# An antibody Fv against a Solitalea HMA domain-containing protein

The starting design was an antibody Fv that set loops from both chains against the helices and loops of an HMA domain-containing protein from Solitalea.

Target sequence, possibly one domain of the protein: MSTLLQNRTIHIFKTNIHDQPDVNAIASALNNLPGILKWNVAIDDCDKILRIESTQTEPDEYIDLVKTLGYSCEELTF

Starting design: VH: QVQLQQSDAELVKPGASVKISCKASGYTSPIYFMHWVKQKPEQGLEWIGYILPLGSMKKYNEKFKGKATLTADKSSSTAYMQLNSLTSEDSAVYFCKMGWYVYWGQGTTLTVSS VL: DIVMTQSQKFMSTSLGNRVSVTCKASQNIDDRLAWFQQKPGQSPKTLIYSASNRYSGVPDRFTGSGSGTDFTLTINNVQSEDLAEYFCQQLYTYPLTFGGGTKLEIK

Predicted starting complex, target first:
């Protein structure tokens, strides 16, 4: 248990995932992709922020998935 | 009830290529990950990769890059795995499996004889 | 790569007994572990996902426990149909590695 928080990366995306039905539509895919530890969508936010905590350092798999499901997805970097 | 039907056993010579198919039926969602797994007798199981047939998403175990190529035909609900430059080390039973851990195909036995 | 170790390759038991199959990960994998059963000549079948959740249709005599690096599949009241090989697999990070398997023999 001493290393529980290692190998975790938080990915932040601007999306057009508009409401709870949209969230439900992506949930089955996100919940079944290996390496995702937690995720949520801030649908009350103007940017519809998708947050993914994962074991993968690169965002590409998640961008590809969200786009394949029919939504826009752009990584936010600050 | 979801069923995964794989193509028949193959007997091939070293250096050849083979394409194994996995046809899905009985499912209600177009969104699924098709995984491929190699099993050699007494050596256990190895994960090869996945494909998301809805789109072009794929992920490979690095060990199998260049050996395996995953494709899919959405219209026929069929996923394919091509294995190239076959050697005796590629002799194994190959499984497709759908989704998280739910459904496994019956397996396709590949024999590469010298 | 995360190495999944099933230290006992073979186990033997009698009907009605309790057996435990162990699986150790080379690093923390949280609860991202599945257990599979493979009977001779058959495809694998999912028993347990997320370390402790029984898959639909799996008898309640199969239980999964553990988190982090040490995991256990427990079979209570062993039945003759439990003759099989049992594998763990981690789903924490790529590549998705399997344990080497444990063959259960029933006397």
């Amino acid at each position: 248990m001493s290393t529980l928080l290692q190998n975790r990366t938080i990915h932040i995306f601007k999306t057009n995932i508009h409401d709870q039905p949209d969230v439900n539509a992506i949930a089955s895919a996100l919940n079944n992709l290996p390496g995702i530890l937690k995720w949520n969508v801030a649908i009350d936010d103007c940017d519809k922020i998708l947050r993914i905590e994962s074991t993968q350092t690169e965002p590409d798999e998640y961008i590809d998935l969200v786009k394949t499901l029919g939504y826009s997805c752009e990584e936010l970097t600050f | 009830q979801v069923q995964l039907q794989q193509s028949d056993a193959e007997l091939v010579k070293p250096g050849a290529s083979v394409k194994i198919s996995c046809k899905a039926s009985g499912y209600t969602s177009p969104i699924y990950f098709m995984h491929w797994v190699k099993q050699k007798p007494e050596q256990g199981l190895e994960w090869i990769g996945y494909i998301l047939p809805l789109g072009s998403m794929k992920k490979y175990n690095e060990k199998f890059k260049g050996k395996a190529t995953l494709t899919a035909d959405k219209s026929s609900s069929t996923a394919y795995m091509q294995l190239n430059s076959l050697t005796s080390e590629d002799s194994a039973v190959y499984f497709c499996k759908m989704g998280w851990y739910v459904y496994w195909g019956q397996g396709t036995t590949l024999t590469v004889s010298s | 790569d995360i190495v999944m170790t099933q230290s006992q390759k073979f186990m033997s038991t009698s009907l009605g007994n309790r057996v435990s199959v162990t699986c150790k990960a080379s690093q923390n994998i949280d609860d991202r572990l599945a257990w599979f059963q493979q009977k001779p000549g058959q495809s694998p079948k999912t028993l347990i996902y997320s370390a402790s959740n029984r898959y639909s249709g799996v008898p309640d005599r199969f239980t999964g426990s553990g988190s982090g690096t040490d995991f256990t599949l427990t079979i209570n009241n062993v039945q003759s149909e439990d003759l099989a090989e049992y594998f763990c697999q981690q789903l924490y990070t790529y590549p998705l590695t399997f344990g080497g398997g444990t063959k259960l023999e029933i006397k």

All structures and binding outcomes here were computed, and none came from an assay. Numbering is sequential along each chain, not by an antibody scheme.

Heavy-chain Ile31, Phe33, Tyr50, Leu54, Met57 and Trp100 covered a helical patch that included target Ala29, Asn32, Leu33, Leu65, Thr68 and Leu69. Light-chain Tyr92, Thr93, Tyr94 and Leu96 met target Pro34, Leu37, Thr55, Gln56 and Glu61. Light-chain Arg32 hydrogen-bonded to the target backbone at Ile36 and Leu37, and light-chain Asp30 formed a salt bridge with target Arg8.

Each variant was compared with the parent sequence, meaning the best design up to that point.

## Light-chain CDR3 and the helical patch

Heavy-chain Leu52Val + light-chain Leu91Arg + light-chain Tyr92Leu had a negative predicted effect. The new arginine and leucine hydrogen-bonded to the target backbone at Asn32 and Gly35, respectively, but the leucine lost the tyrosine's packing against target Leu37. The salt bridge to target Arg8 also disappeared, and the gains apparently did not cover the losses.

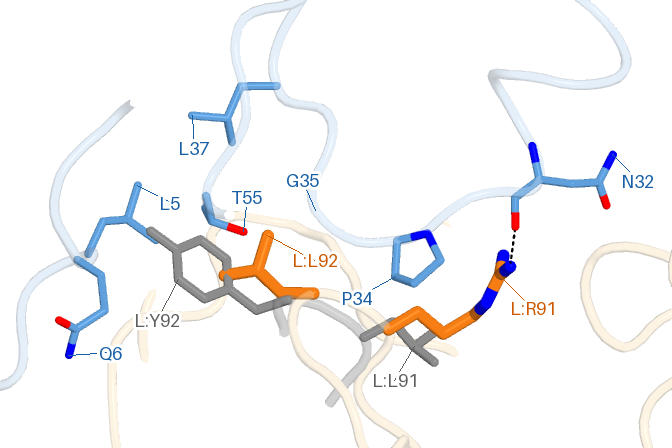
Light-chain Tyr92Leu and Leu91Arg near target Asn32, Gly35, Leu37 and Thr55, with old side chains gray, new ones orange and target residues blue. Here and below, any dashes link polar atoms that lie close in one sampled model; some don't hold up in repeat predictions, and the text doesn't count them.

For heavy-chain Ile31Phe + heavy-chain Trp100His + light-chain Tyr92Thr, the predicted effect was negative. Phenylalanine added contact with target Ala29, and histidine hydrogen-bonded to target Asn32 while giving up Leu33. Threonine kept the backbone bond to target Thr55 but lacked the ring's packing against Leu37 and Thr55, so lost aromatic surface may have contributed.

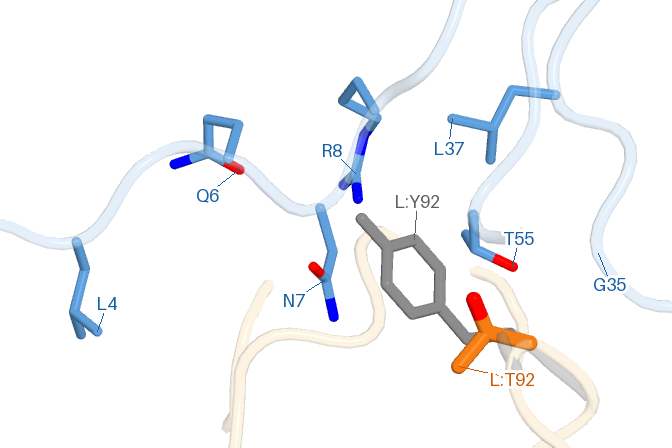
Light-chain Tyr92Thr beside target Leu37 and Thr55.

Heavy-chain Phe33Met + Tyr50Leu + Leu52Phe came out negative in the prediction. Phe33 had spanned target Ala29, Asn32 and Leu33, whereas methionine retained only the last. Replacing heavy-chain Tyr50 removed its packing against target Leu33 and its hydrogen bond to Glu61. The new phenylalanine reached target Leu65 and Thr68, but neighbouring binder residues lost their hold there.

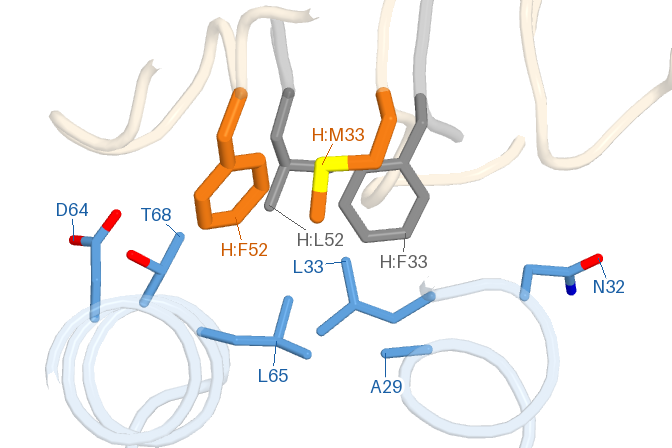
Heavy-chain Phe33Met and Leu52Phe with target Ala29, Asn32, Leu33, Leu65 and Thr68.

The predicted effect of heavy-chain Ile31Leu + heavy-chain Gly55Asp + light-chain Asp30Glu was strongly negative. The original residues had lain by target Leu69, Thr68 and Arg8, respectively. The variant could not be placed reliably on the target, so contacts could not explain the result.

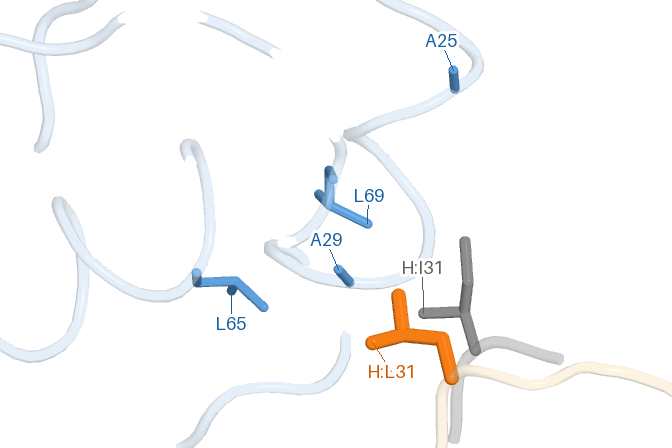
Heavy-chain Ile31Leu with target Ala25, Ala29, Leu65 and Leu69.

## Heavy-chain CDR3 and the surrounding aromatics

Heavy-chain Gly99Asn had a positive predicted effect and entered the parent sequence. Glycine had made no stable contact, whereas asparagine rested against target Asn32, taking over that contact from heavy-chain Trp100. Heavy-chain Ile31 also gained target Ala29. The added side chain probably filled space that glycine had left empty.

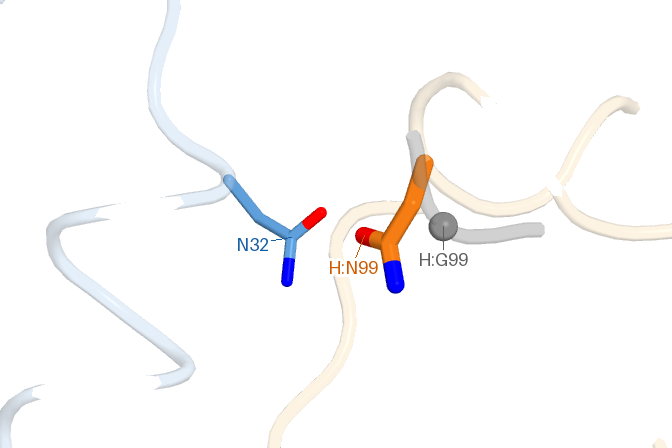
Heavy-chain Gly99Asn beside target Asn32.

With heavy-chain Gly55Tyr + heavy-chain Tyr101Phe + light-chain Tyr94Gln, the prediction was strongly negative. Glutamine hydrogen-bonded to target Pro34, Gln56 and Glu61 but did not reproduce the ring's packing against them. The tyrosine replacing glycine reached target Thr68 and Leu69 as heavy-chain Leu54 lost Thr68, while the phenylalanine made no lasting contact. Either the missing ring or the added bulk could have been costly.

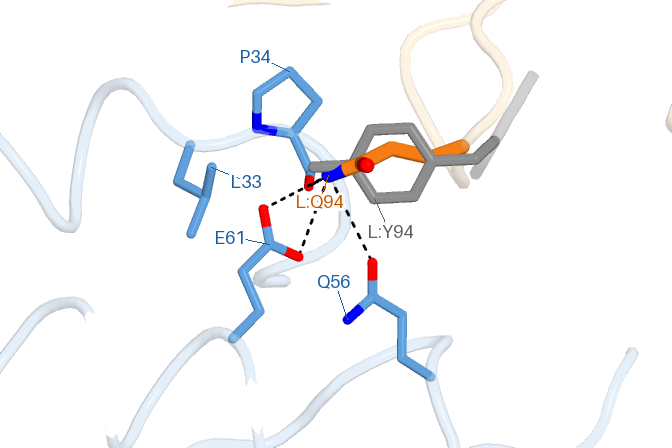
Light-chain Tyr94Gln among target Leu33, Pro34, Gln56 and Glu61.

Heavy-chain Phe33Tyr + light-chain Arg32Leu + light-chain Tyr92Phe was predicted to be about neutral. Both aromatic swaps preserved most of their packing, and the new tyrosine hydrogen-bonded to the backbone of target Ala29. Leucine forfeited arginine's bonds to target Ile36 and Leu37, which either mattered little or were compensated.

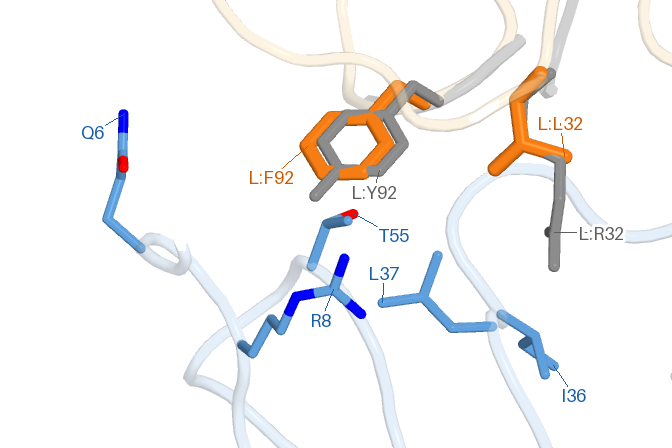
Light-chain Tyr92Phe and Arg32Leu near target Gln6, Ile36, Leu37 and Thr55.

A strongly negative predicted effect followed heavy-chain Phe33Leu + heavy-chain Tyr101Ile + light-chain Thr93Ile. Leucine kept target Leu33 but lost Ala29, Asn32 and Leu65, suggesting that it could not span the patch as a ring did. The light-chain isoleucine lacked threonine's hydrogen bonds to target Thr55 and Gln56, and the heavy-chain isoleucine found no stable partner.

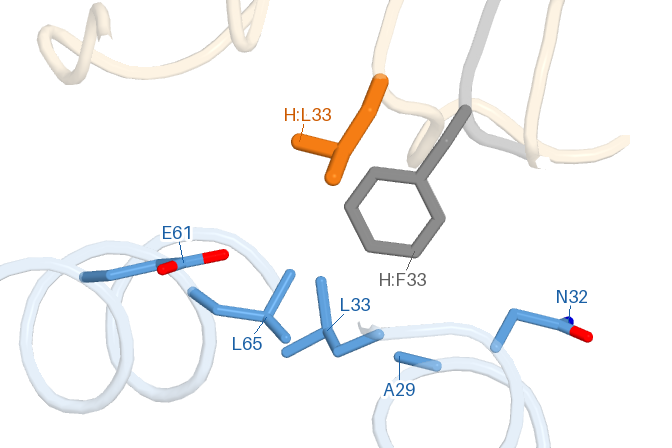
Heavy-chain Phe33Leu with target Ala29, Asn32, Leu33 and Leu65.

Alone, heavy-chain Tyr101Phe was essentially neutral in the prediction. Tyrosine had only grazed target Asn32, and phenylalanine made no persistent contact. The earlier setback involving this swap therefore probably arose from its companions, heavy-chain Gly55Tyr or light-chain Tyr94Gln.

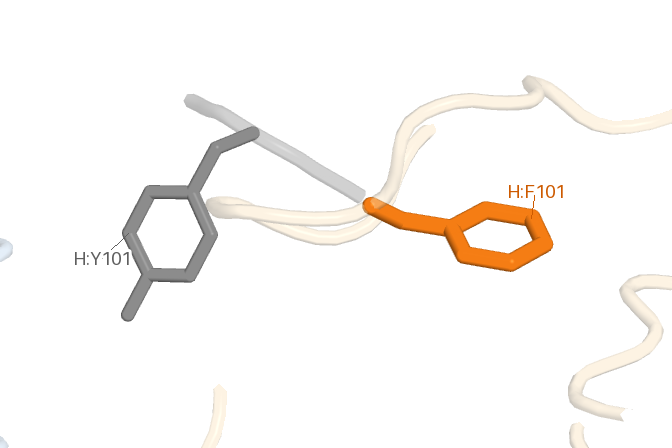
Heavy-chain Tyr101Phe, with the old binder laid onto the new pose and no target residue close enough to draw.

Heavy-chain Phe33Tyr + heavy-chain Gly55Phe + light-chain Tyr94Leu gave a strongly negative prediction. The new tyrosine again bonded to target Ala29, but leucine retained only packing against target Pro34, losing Gln56 and Glu61. Phenylalanine reached target Thr68 and Leu69 while heavy-chain Leu54 and Ile31 lost those contacts. Once more, bulk at heavy-chain position 55 coincided with removal of light-chain Tyr94, leaving their effects inseparable.

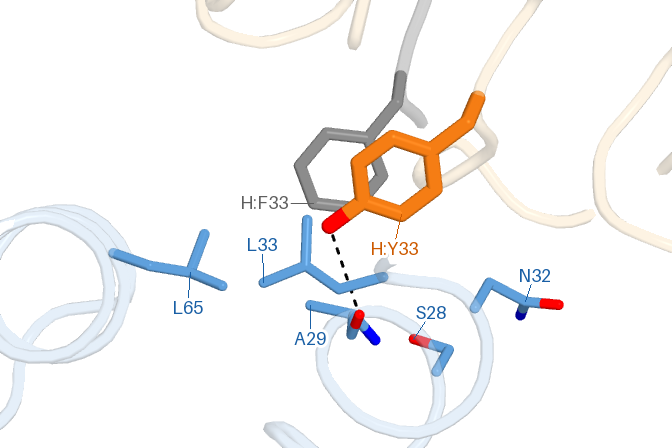
Heavy-chain Phe33Tyr beside target Ser28, Ala29, Asn32, Leu33 and Leu65.

## Heavy-chain CDR2 and the target's N-terminal segment

The predicted effect was negative for heavy-chain Leu52Tyr + heavy-chain Gly55Ser + light-chain Tyr92Trp. At formerly marginal positions, tyrosine gained packing against target Leu65 and serine a hydrogen bond to target Asp64. Tryptophan kept target Leu37 and Thr55 but lost Gln6. Neighbouring light-chain hydrogen bonds to target Thr55 and Pro34 also vanished, perhaps because the larger ring shifted the loop.

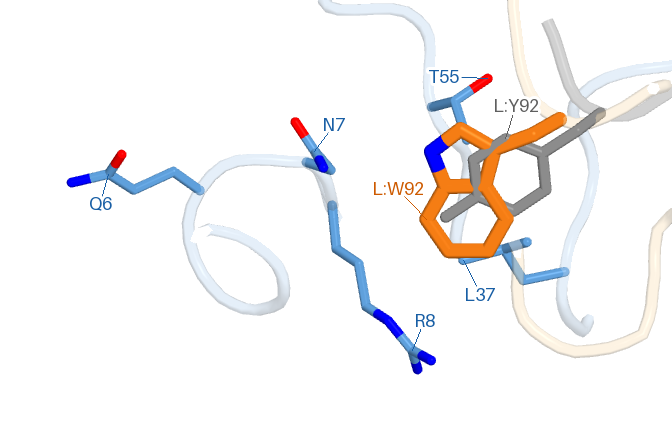
Light-chain Tyr92Trp with target Gln6, Leu37 and Thr55.

Light-chain Asp30Glu left the prediction about unchanged. Both acids hydrogen-bonded to target Gln6 and paired with Arg8, so this site seemed to accommodate a longer link to the same carboxylate.

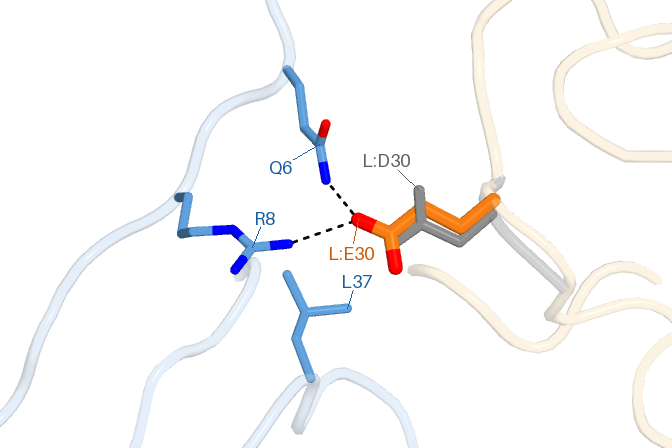
Light-chain Asp30Glu near target Gln6, Arg8 and Leu37.

For light-chain Gln27Leu, the predicted effect was roughly neutral. Either side chain merely brushed target Leu4, so the more hydrophobic residue probably had little surface to bury.

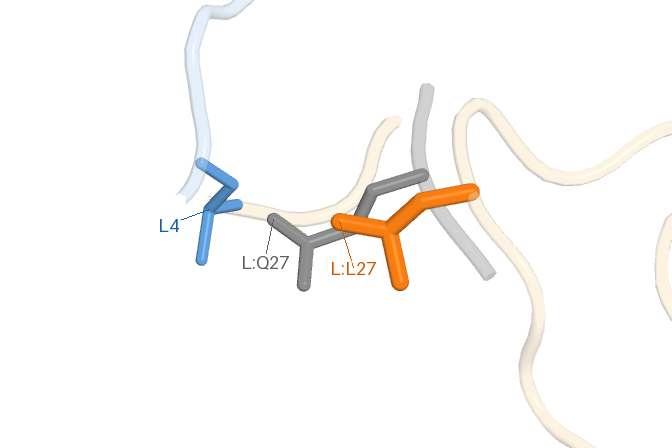
Light-chain Gln27Leu beside target Leu4.

## Around target Asn32, Pro34 and Gly35

Heavy-chain Asn99Val had a negative predicted effect. Valine made only glancing contact with target Asn32, where asparagine had fitted closely. Together with the glycine comparison, this suggested that the site favored the reach or polarity of an amide.

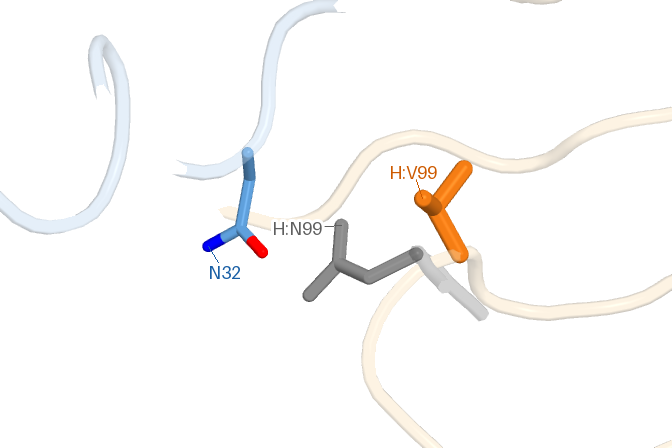
Heavy-chain Asn99Val beside target Asn32.

Heavy-chain Phe33Leu + heavy-chain Leu52Gln + light-chain Leu91Ile was negative in the prediction. Glutamine gained a hydrogen bond to target Asp64, and isoleucine a backbone bond to target Gly35. However, the ring's broad contact again shrank to target Leu33 alone, and heavy-chain Tyr50, Leu54 and Met57 lost packing. The new polar contacts apparently could not replace that hydrophobic cover.

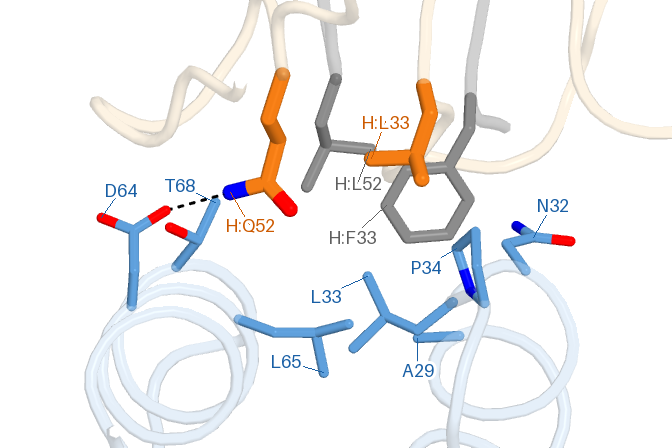
Heavy-chain Phe33Leu and Leu52Gln with target Ala29, Asn32, Leu33, Asp64 and Leu65.

Heavy-chain Lys58Thr + heavy-chain Trp100Leu + light-chain Thr93Leu had a positive predicted effect, and all three swaps entered the parent sequence. Heavy-chain Leu100 lay against target Asn32 and Pro34, where tryptophan had held only Pro34. Light-chain Leu93 stayed against target Thr55 despite losing threonine's hydrogen bonds, and light-chain Leu91 gained a backbone bond to target Gly35. Neither residue at heavy-chain position 58 made stable contact. A closer fit was plausible, but no swap could be credited individually.

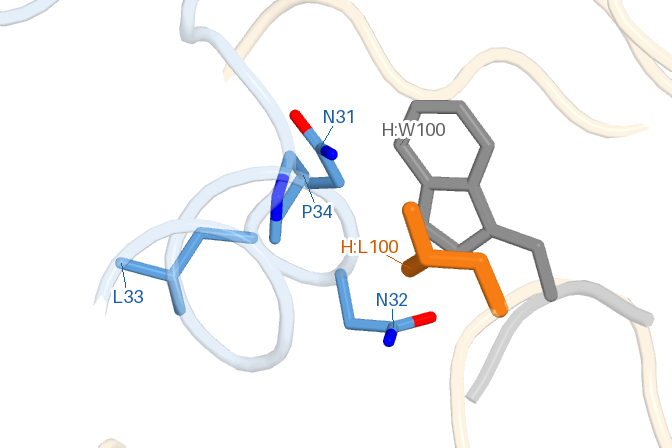
Heavy-chain Trp100Leu with target Asn31, Asn32, Leu33 and Pro34.

The predicted effect of light-chain Leu91Tyr was about neutral. Both residues bonded to target Gly35 through the backbone, an interaction that needs no particular side chain.

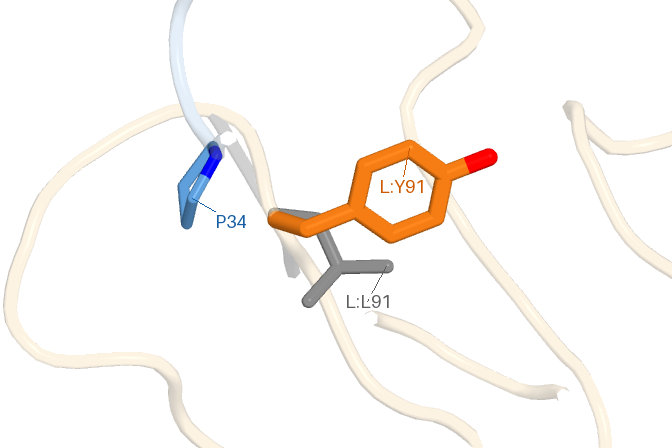
Light-chain Leu91Tyr near target Pro34.

## The whole interface

The best design carried heavy-chain Lys58Thr + Gly99Asn + Trp100Leu and light-chain Thr93Leu. Their combined predicted effect relative to the start was strongly positive, and the interface was modelled with confidence.

Final design: VH: QVQLQQSDAELVKPGASVKISCKASGYTSPIYFMHWVKQKPEQGLEWIGYILPLGSMTKYNEKFKGKATLTADKSSSTAYMQLNSLTSEDSAVYFCKMNLYVYWGQGTTLTVSS VL: DIVMTQSQKFMSTSLGNRVSVTCKASQNIDDRLAWFQQKPGQSPKTLIYSASNRYSGVPDRFTGSGSGTDFTLTINNVQSEDLAEYFCQQLYLYPLTFGGGTKLEIK

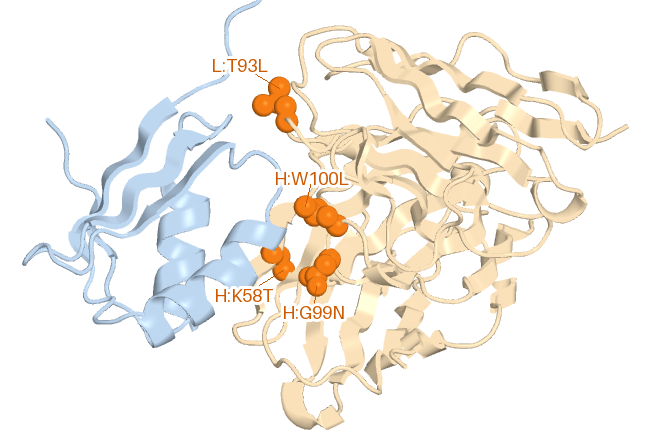
The final complex, with the target pale blue, the binder pale orange and side chains that differ from the start as orange spheres.

On the target's helices, the predictions favored broad hydrophobic cover: an aromatic ring at heavy-chain position 33, supported by heavy-chain Ile31, Tyr50, Leu54 and Met57. Against target Asn32 they favored heavy-chain Asn99, the only gain isolated by a single swap. Leucines at heavy-chain 100 and light-chain 93 suited target Pro34 and Thr55 in the combination tested. On the light chain, the predictions also favored tyrosine or phenylalanine at 92, against target Leu37, and Tyr94, which both packed against and hydrogen-bonded to target Glu61.

The swaps to avoid, all judged from combined variants, were those that removed these rings, put tryptophan at light-chain 92 or replaced heavy-chain Gly55. Heavy-chain position 101 and light-chain positions 27, 30 and 91 tolerated the single swaps tried. Extra hydrogen bonds generally did not improve predicted binding when they came at the expense of existing packing.